Scientist: The target is a DUF2059 domain-containing protein from Kangiella: MKKLLMSLFLLGVVGIASASDDISQSHKNAALELLSTMKMGEQFSGALETSIDAQLKMNPSMARYRQTFLDFYDQYVRWEDVKERFAMLYAKNFTQSEIEDINDFYSTQTGQKVALLTTTLMEEGMRLGEQLVLENQSELVRMIQEADKQ

The starting minibinder is: SSSSSSRRRRLLLRFLLGLNFFFLFFFLMNGLAAPLAYAESKGNKRLARALRRVMEKVVRDFIRAMRRLISRVEKEEEEEEER

Folding the sequences together gives this model.
């Protein structure tokens, strides 16, 4: 169970990332510093809690396991376990200079305020995406069945 | 009963994983959108172009990852039904 859940969660992160063989340590360190400035680690647990709550709302029969899911992620899927992979998403897609420019923005008072609002915007976006999928679930099933015929 | 419990658990895992993909997508995109607006307001065209390119790539990679996940879950369900 632990290995499967870790693999499924990280599949999305790996699926976004591609080859990265030649990225220098200073480039990686710049990306890690950016994530720290963005307070991404501090937001990670809250964002996971929000995702869990959204999914449990859709499946109330699993609501009694809420704390079990939170404890699992707090223990086995921590920011320290995944932060290098998140840093590589930035390092693979931006030069070190570009990462430093982004970090300069997030180091401002306005940048810090934006970082704090990111969690709220993610919650609203997740809820909207979920709503749209649910409202169009029959069409999604039809499109999948059509794709399977080809 | 144990078959019913097993199916319910797999359905919950599918929903949790799907929402995790949407969460990661919005988490990354919101982290890029404000720097883009800032780069544009300051006339930093090089950084703005890089941010737009990466946001477009994130969308494409997210869609690809969702297709792989859906296919993998369907394969696991077929294997379980064959037991």
């Amino acid at each position: 169970m632990k290995k499967l859940l870790m693999s499924l969660f990280l599949l999305g992160v790996v699926g976004i990332a591609s080859a990265s063989d030649d990225i220098s340590q200073s480039h990686k360190n710049a990306a890690l510093e950016l994530l720290s400035t963005m307070k991404m680690g501090e937001q990670f647990s809250g964002a996971l809690e929000t995702s869990i709550d959204a999914q449990l709302k859709m499946n109330p029969s699993m609501a009694r396991y809420r704390q079990t899911f939170l404890d699992f992620y707090d223990q086995y899927v921590r920011w320290e376990d995944v932060k290098e992979r998140f840093a590589m998403l930035y390092a693979k897609n931006f030069t070190q200079s570009e990462i430093e420019d982004i970090n300069d923005f997030y180091s401002t008072q306005t940048g810090q305020k934006v970082a704090l609002l990111t969690t709220t915007l993610m919650e609203e976006g997740m809820r909207l995406g979920e709503q749209l999928v649910l409202e169009n679930q029959s069409e999604l099933v039809r499109m999948i069945q059509e794709a399977d015929k080809q | 009963s144990s078959s019913s419990s097993s199916r319910r658990r797999r359905l919950l895992l599918r929903f949790l994983l799907g929402l995790n993909f949407f969460f990661l997508f919005f988490f990354l995109m919101n982290g890029l959108a404000a720097p883009l607006a800032y780069a544009e307001s300051k006339g930093n065209k090089r950084l703005a172009r890089a941010l737009r390119r990466v946001m477009e790539k994130v969308v494409r990679d997210f869609i690809r990852a969702m297709r792989r996940l859906i296919s993998r879950v369907e394969k696991e369900e077929e294997e379980e039904e064959e037991r």

All structures and binding outcomes here are computed predictions, not measurements.

The first mutant changes the binder's Leu17 to Phe, Leu19 to Ile, Ala50 to Phe and Asp61 to Asn. Leu19 contacts target Gln55 and Asp61 target Ile16; the others barely reach the target. Any binding penalty?

Colleague: Yes, a large predicted penalty. No reliable pose emerges, so the cause is unclear.

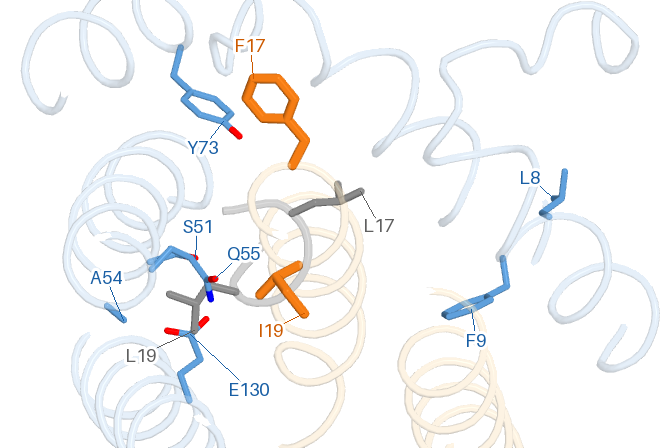
Leu19 to Ile and Leu17 to Phe near target Gln55 and Leu8, with old side chains gray, new ones orange and target residues blue. In every panel, a dashed line is a polar contact in that particular model; the text follows the consensus of the predictions, so the two can differ.

Scientist: Take Leu19 to Tyr, Gly31 to Asn, Pro35 to Ala and Leu51 to Ile. Leu19 meets target Gln55, Gly31's backbone hydrogen-bonds to target Tyr106, and Pro35 and Leu51 share target Ile102. Where does this stand against the start?

Colleague: Behind it in predicted binding. Tyr19 and Asn31 add contacts, but Ala35 only grazes target Ile102, Phe105 and Tyr106, and Ile51 loses Ile102. Thinner packing there may outweigh the additions.

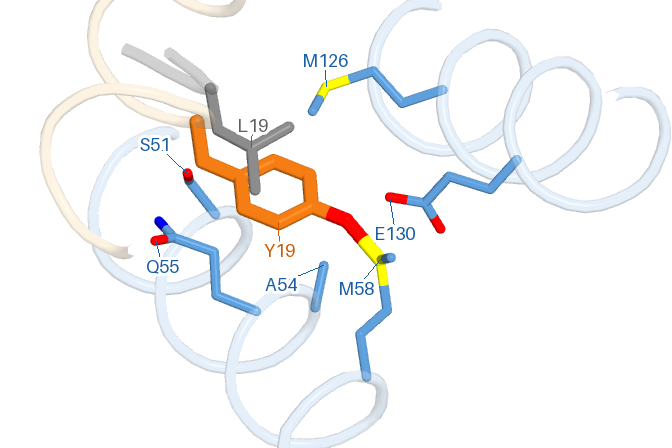
Leu19 to Tyr near target Gln55, Met58 and Met126.

Scientist: Consider Leu24 to Phe, Phe26 to Tyr, Leu47 to Met and Lys57 to Ile. Leu24 touches target Val13 and Phe86, Phe26 target Met122, and Leu47 target Glu98 and Asp101. Is the target held more firmly?

Colleague: No, far less firmly in the prediction, with no dependable pose to explain why.

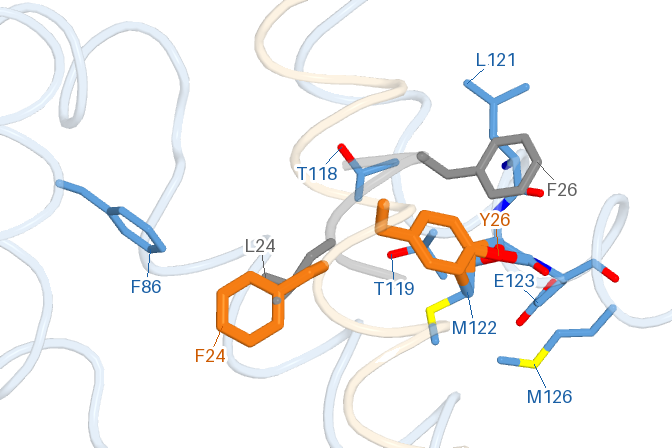
Phe26 to Tyr and Leu24 to Phe near target Met122 and Phe86.

Scientist: What's the likely effect of Leu16 to Asn, Leu19 to Asn, Gly31 to Leu and Ala50 to Val? The leucines rest against target Phe69 and Gln55, and Gly31 bonds to target Tyr106.

Colleague: A large predicted loss in binding. The pose is uncertain, though polar Asn16 plausibly suits Phe69's ring poorly.

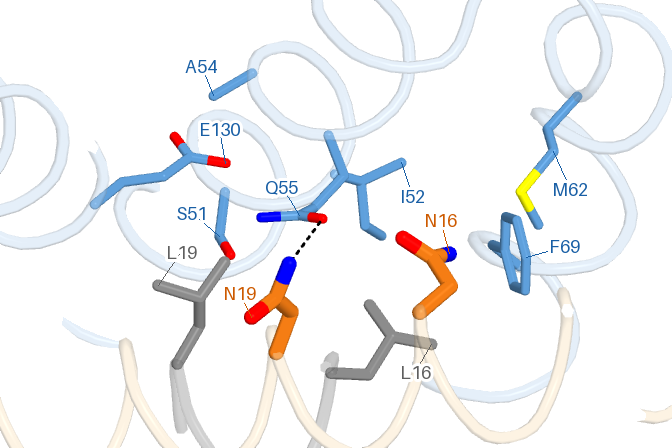
Leu19 to Asn and Leu16 to Asn near target Gln55 and Phe69.

Scientist: Binder Phe21 lies against target Gly12, and Tyr38 against target Phe105. Could Phe21 to Arg with Tyr38 to Trp boost affinity?

Colleague: Yes, predicted binding improves, making this the best design so far. Arg21 has no lasting contact, Trp38 keeps Phe105, and binder Asn20 gains a hydrogen bond to target Tyr73. The broader Trp ring may cover Phe105 better, but neither replacement is tested alone.

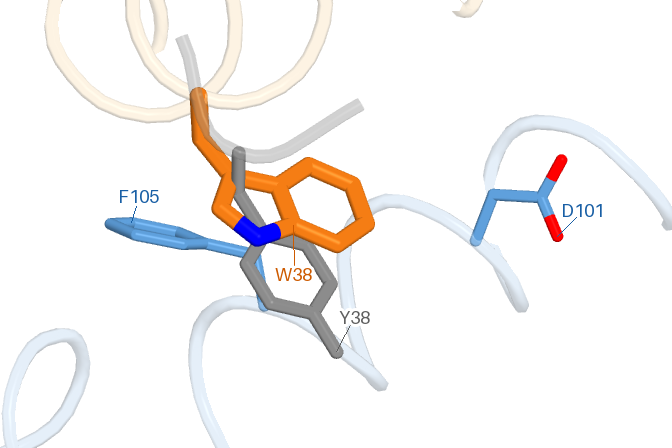
Tyr38 to Trp beside target Asp101 and Phe105.

Scientist: From there, any penalty from Leu12 to Met, Asn20 to Lys, Arg21 to Gln and Phe27 to Asn? Leu12 touches target Met62 and Tyr65, Asn20 bonds to Tyr73, and Phe27 sits among target Met40, Phe44 and Phe86.

Colleague: Yes, predicted binding drops. Lys20 lacks the Tyr73 bond, and Asn27 merely brushes target Met122. A small amide probably cannot replace hydrophobic packing there.

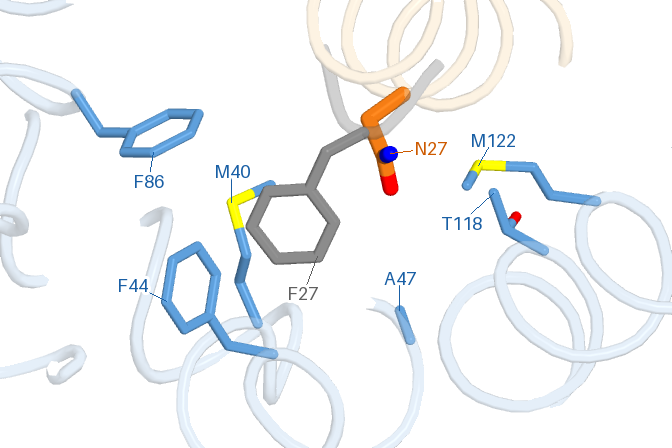
Phe27 to Asn near target Met40, Phe44 and Phe86.

Scientist: Now Leu11 to Phe, Phe15 to Ile, Leu19 to Gln and Leu51 to Met. Leu11 and Phe15 share target Met62, Leu19 touches target Ile52, Gln55 and Tyr73, and Leu51 target Phe94 and Ile102. Where does this stand?

Colleague: Far behind the best design so far in predicted binding. The pose shifts: Phe11 loses contact, Ile15 barely reaches Gln55, and Gln19 keeps only Gln55. Loosening several neighbors together may unseat this end of the first helix.

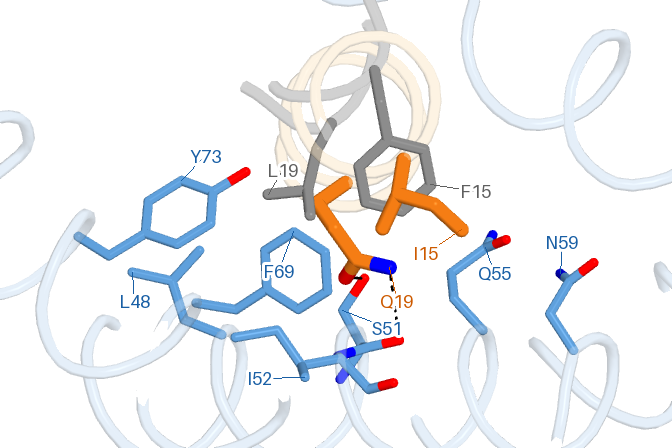
Leu19 to Gln and Phe15 to Ile near target Ile52, Gln55 and Phe69.

Scientist: I'm curious about Asn20 to Thr, Phe27 to Ile, Gly31 to Asn and Val54 to Thr. The first three contact target Tyr73, Phe44 and Tyr106 respectively, and Val54 meets target Asn93 and Phe94. Is binding firmer?

Colleague: Yes, firmer as modelled, and all four are carried forward. Thr20 keeps the Tyr73 bond, Ile27 still packs against Phe44, and Thr54 retains its partners. Asn31 adds side-chain hydrogen bonds to target Gln43 and Tyr106, which glycine cannot make. That may help, although Asn31 also appeared in an earlier losing mutant.

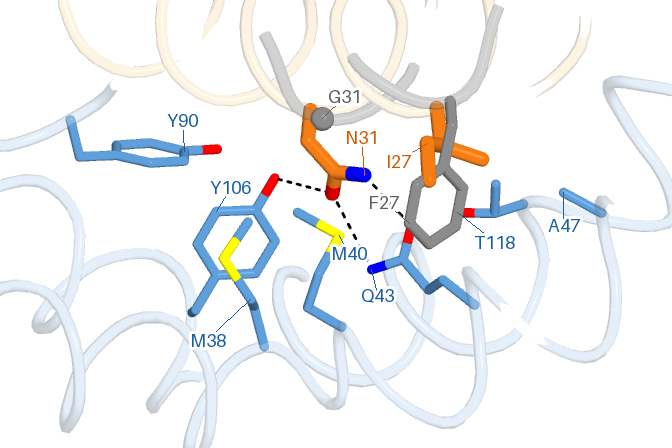
Phe27 to Ile and Gly31 to Asn near target Met40, Gln43 and Tyr106.

Scientist: What should I expect from Phe23 to Gln, Leu47 to Glu, Arg64 to Val and Arg68 to Ile? Phe23 covers target Phe44, Ala47 and Leu48, Leu47 touches target Glu98 and Ile102, and the arginines contribute little contact.

Colleague: A large predicted loss in binding, without a trustworthy pose. Repulsion between binder Glu47 and target Glu98 is one possibility.

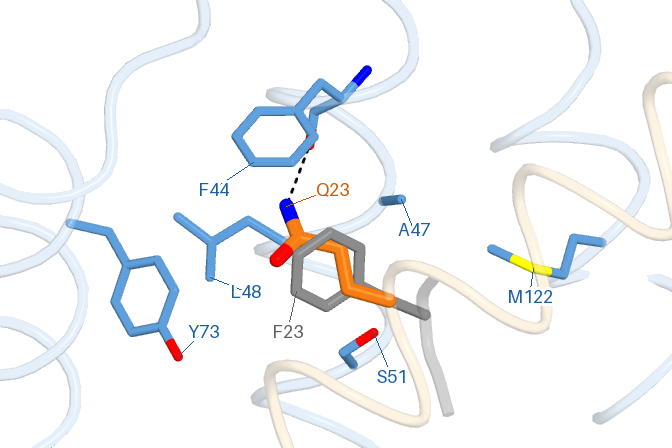
Phe23 to Gln near target Phe44, Ala47 and Leu48.

Scientist: Could Leu16 to Phe, Leu17 to Phe, Trp38 to Phe and Leu51 to Lys boost binding? In order, they currently touch target Phe69, Phe9, Phe105 and Phe94.

Colleague: No, predicted binding falls sharply, and no convincing pose forms. Putting charged Lys51 against Phe94 could be costly.

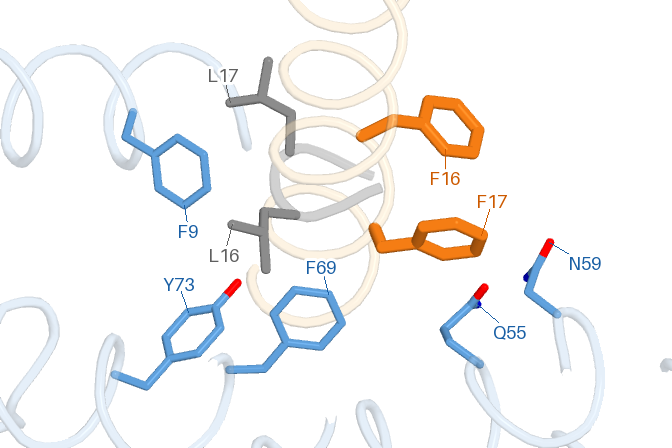
Leu16 to Phe and Leu17 to Phe, laid onto the earlier design's pose near target Phe9, Phe69 and Tyr73.

Scientist: Any penalty from Phe23 to Tyr, Asn30 to Glu, Ala34 to Ile and Lys57 to Tyr? Phe23 contacts target Phe44, Asn30 hydrogen-bonds to target Thr118, Ala34 meets target Phe105 and Val114, and Lys57 grazes target Asn93.

Colleague: Yes, predicted binding weakens. The new residues all pack against the target, but the Thr118 bond goes, as do binder Asn31's bonds to Tyr106. Added bulk nearby may displace Asn31.

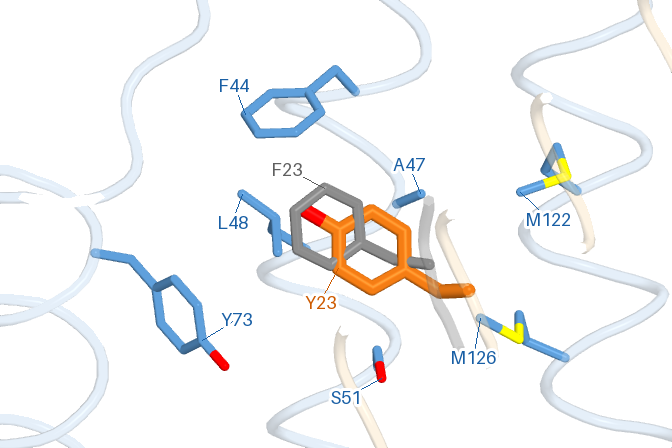
Phe23 to Tyr near target Phe44, Leu48 and Met126.

Scientist: Where does Arg8 to Thr with Leu19 to Ser stand? Arg8 lies near the like-charged target Arg64, and Leu19 touches target Ser51, Ile52, Gln55 and Tyr73.

Colleague: About level in predicted binding, so neither is kept. Thr8 removes the charge pairing, and Ser19 trades packing for a hydrogen bond to Ser51. Gains and losses may cancel.

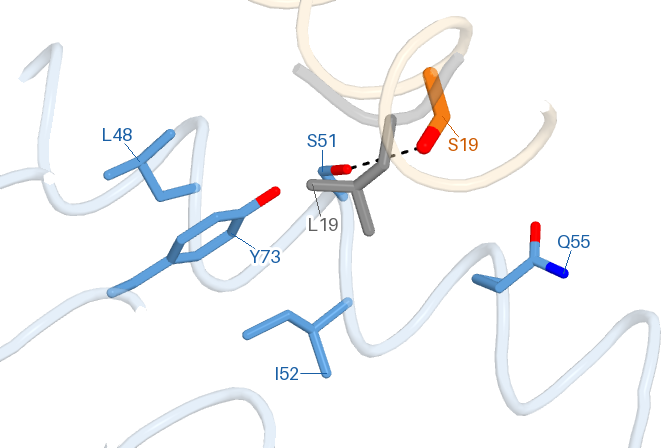
Leu19 to Ser near target Ser51, Gln55 and Tyr73.

Scientist: Do Thr20 to Glu, Phe23 to Val, Leu24 to Ile and Ala65 to Gly give a firmer hold? Thr20 bonds to target Tyr73, Phe23 and Leu24 share target Phe44, and Ala65 skims target Gly12.

Colleague: No, about as firm in the prediction. The Tyr73 bond goes and Val23 and Ile24 lose Phe44, while binder Ile27 gains target Met40 and Ala47, perhaps compensating.

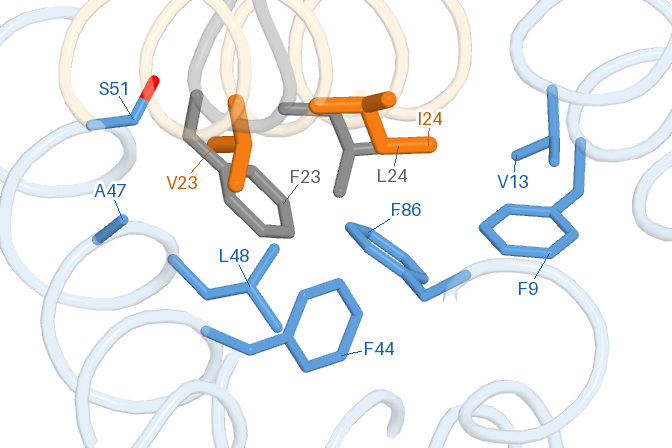
Phe23 to Val and Leu24 to Ile near target Phe44, Ala47 and Phe86.

Scientist: What's the likely effect of Ile27 to Thr and Asn31 to Tyr? Ile27 rests on target Phe44 and Phe86, and Asn31 bonds to target Gln43 and Tyr106.

Colleague: A large predicted loss in binding. Thr27 leaves both rings. Tyr31 packs more widely and keeps the backbone bond, but loses the side-chain bonds. Extra bulk apparently cannot make up for these losses.

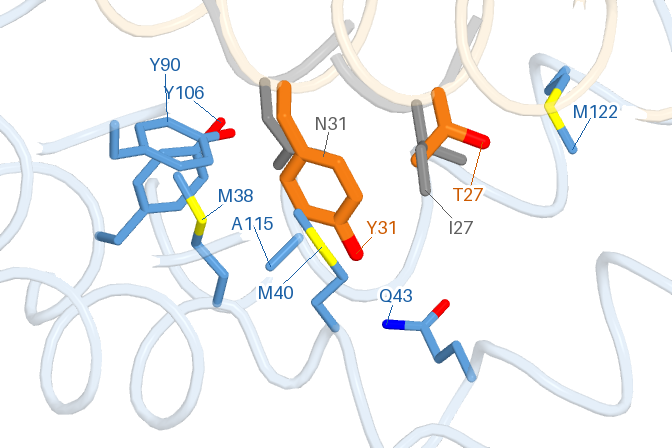
Asn31 to Tyr and Ile27 to Thr near target Gln43, Tyr106 and Met122.

Scientist: Could Arg8 to Met, Leu12 to Met, Leu16 to Tyr and Phe23 to Ala boost affinity? Arg8 is near target Arg64, both leucines touch target Phe69, and Phe23 covers target Phe44, Ala47 and Leu48.

Colleague: No, predicted binding stays about level. Met12 and Tyr16 keep Phe69, Tyr16 adds target Phe72, and Ala23 touches target Ala47 and Met122. The ring at 23 seems dispensable.

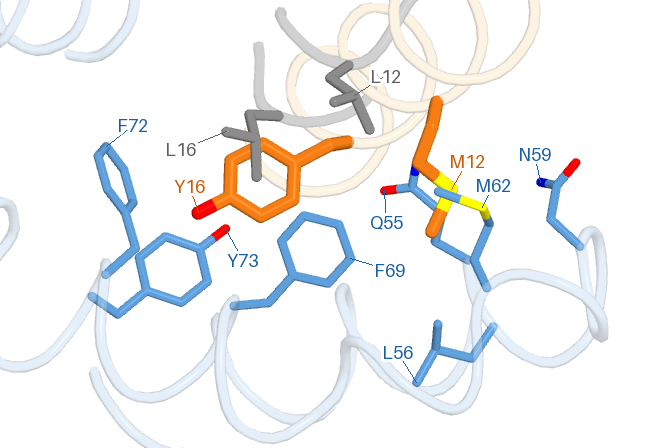
Leu16 to Tyr and Leu12 to Met near target Met62, Phe69 and Phe72.

Scientist: Any penalty from Leu12 to Ser, Phe15 to Leu, Phe23 to Ala and Asn30 to Ile? Leu12 and Phe15 share target Met62 and Phe69, Phe23 covers the Phe44 patch, and Asn30 bonds to target Thr118.

Colleague: None; it's a predicted gain, and this becomes the best design so far. Ser12's backbone bonds to target Gln55, Leu15 meets target Gln55 and Met58, Ala23 keeps target Ala47, and Ile30 packs against target Thr118 and Leu121. Smaller side chains may let the helix settle, as binder Leu16 now reaches target Ser51 and Ile52.

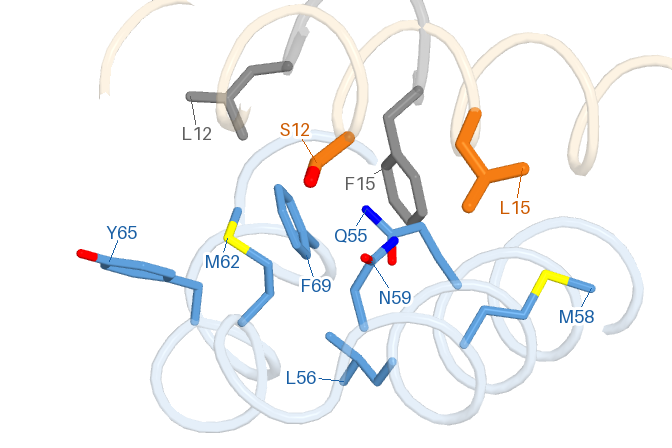
Phe15 to Leu and Leu12 to Ser near target Gln55, Met58 and Met62.

Scientist: Where do Ile27 to Met, Asn31 to Gln, Pro35 to Trp and Asp61 to Gln leave us? Ile27 now touches target Gln43, Ala47, Thr118 and Met122. Asn31 and Pro35 both contact target Tyr106, while Asp61 barely reaches the target.

Colleague: Far behind in predicted binding. Met27 loses Thr118 and Met122, and Gln31 keeps the Gln43 bond but not those to Tyr106. Trp35 bonds to Tyr106 instead, and its bulk may disturb the fit.

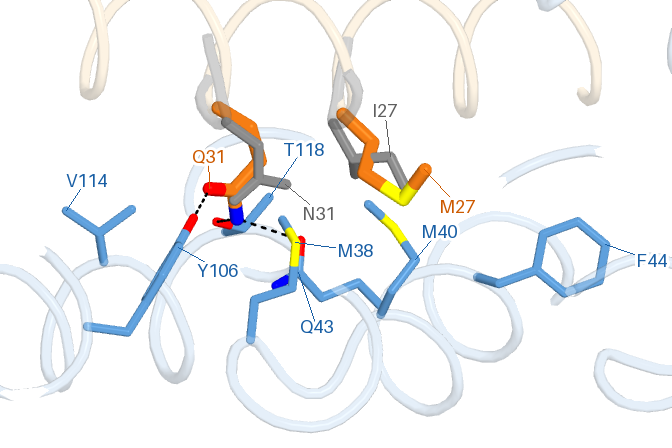
Asn31 to Gln and Ile27 to Met near target Met40, Gln43 and Tyr106.

Scientist: Is binding firmer with Arg21 to Asn, Phe22 to Leu, Phe26 to Thr and Lys75 to Glu? Arg21 touches target Gly12 and Val13, both phenylalanines touch target Met126, and Lys75 has no steady partner.

Colleague: No, much the same as modelled. Asn21 moves to target Leu8 and Phe9, Leu22 loses contact, and Thr26 keeps only target Met122. Packing against Met126 seems optional.

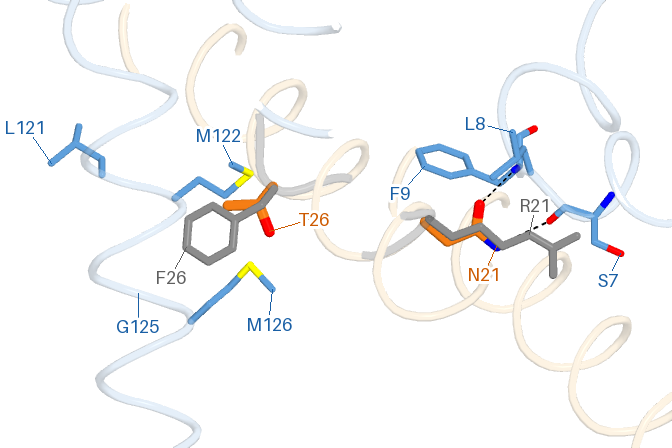
Arg21 to Asn and Phe26 to Thr near target Phe9, Met122 and Met126.

Scientist: What's the likely effect of Leu16 to Glu, Ala23 to Ile, Leu47 to Phe and Lys57 to Ile? Leu16 nestles among target Ile52, Phe69 and Tyr73, Ala23 touches target Ala47, and Leu47 target Glu98 and Ile102.

Colleague: A large predicted loss in binding. Ile23 and Phe47 add contacts, and Glu16 hydrogen-bonds to target Ser51 and Tyr73, but it loses Ile52 and Phe69. A charge in that largely hydrophobic site is probably costly.

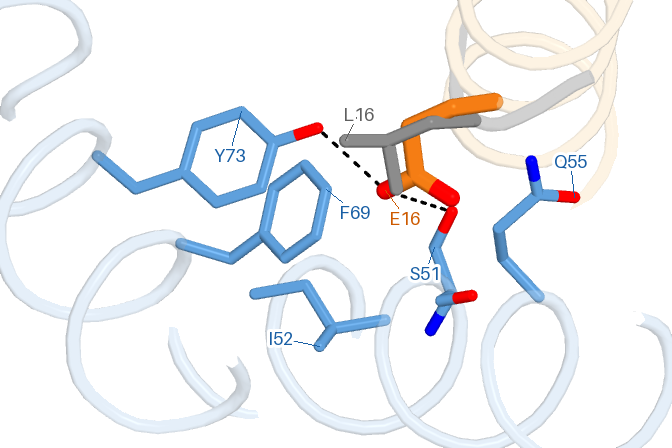
Leu16 to Glu near target Ser51, Phe69 and Tyr73.

Scientist: Which design is best overall?

Colleague: The one that gains Ser12, Leu15, Ala23 and Ile30, on top of Arg21 and Trp38, then Thr20, Ile27, Asn31 and Thr54. It is predicted to bind far better than the start, with a confidently modelled interface: SSSSSSRRRRLSLRLLLGLTRFALFFILMINLAAPLAWAESKGNKRLARALRRTMEKVVRDFIRAMRRLISRVEKEEEEEEER

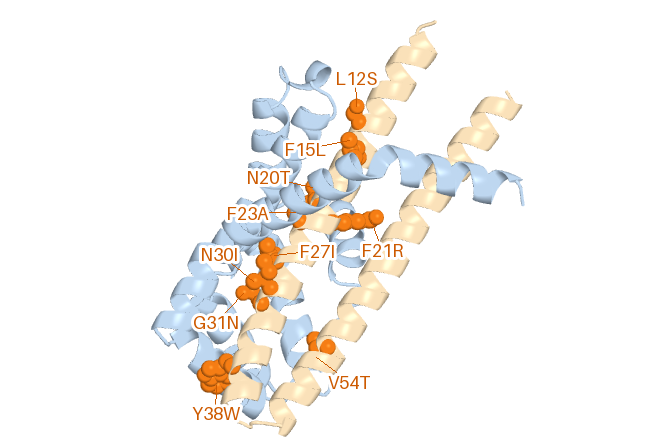
The final complex, with the target pale blue, the binder pale orange and side chains that differ from the start as orange spheres.

Scientist: What does this target want from a binder?

Colleague: The predictions favor a mostly hydrophobic first helix with well-placed hydrogen bonds, though grouped replacements leave individual credit uncertain. Binder Leu16 fits against target Ile52, Phe69 and Tyr73, Ile27 and Ile30 flank target Thr118, and Pro35 and Trp38 cover target Phe105. Small polar Thr20 bonds to target Ser51 and Tyr73, and Asn31 to target Gln43 and Tyr106. Small residues suffice at 12 and 23. On the second helix, Leu47 meets target Ile102, while Leu51 and Thr54 meet target Phe94.

The predictions argue against Asn or Glu at 16, polar residues at 27, anything larger than Asn at 31, replacing Pro35, and charges at 47 or 51.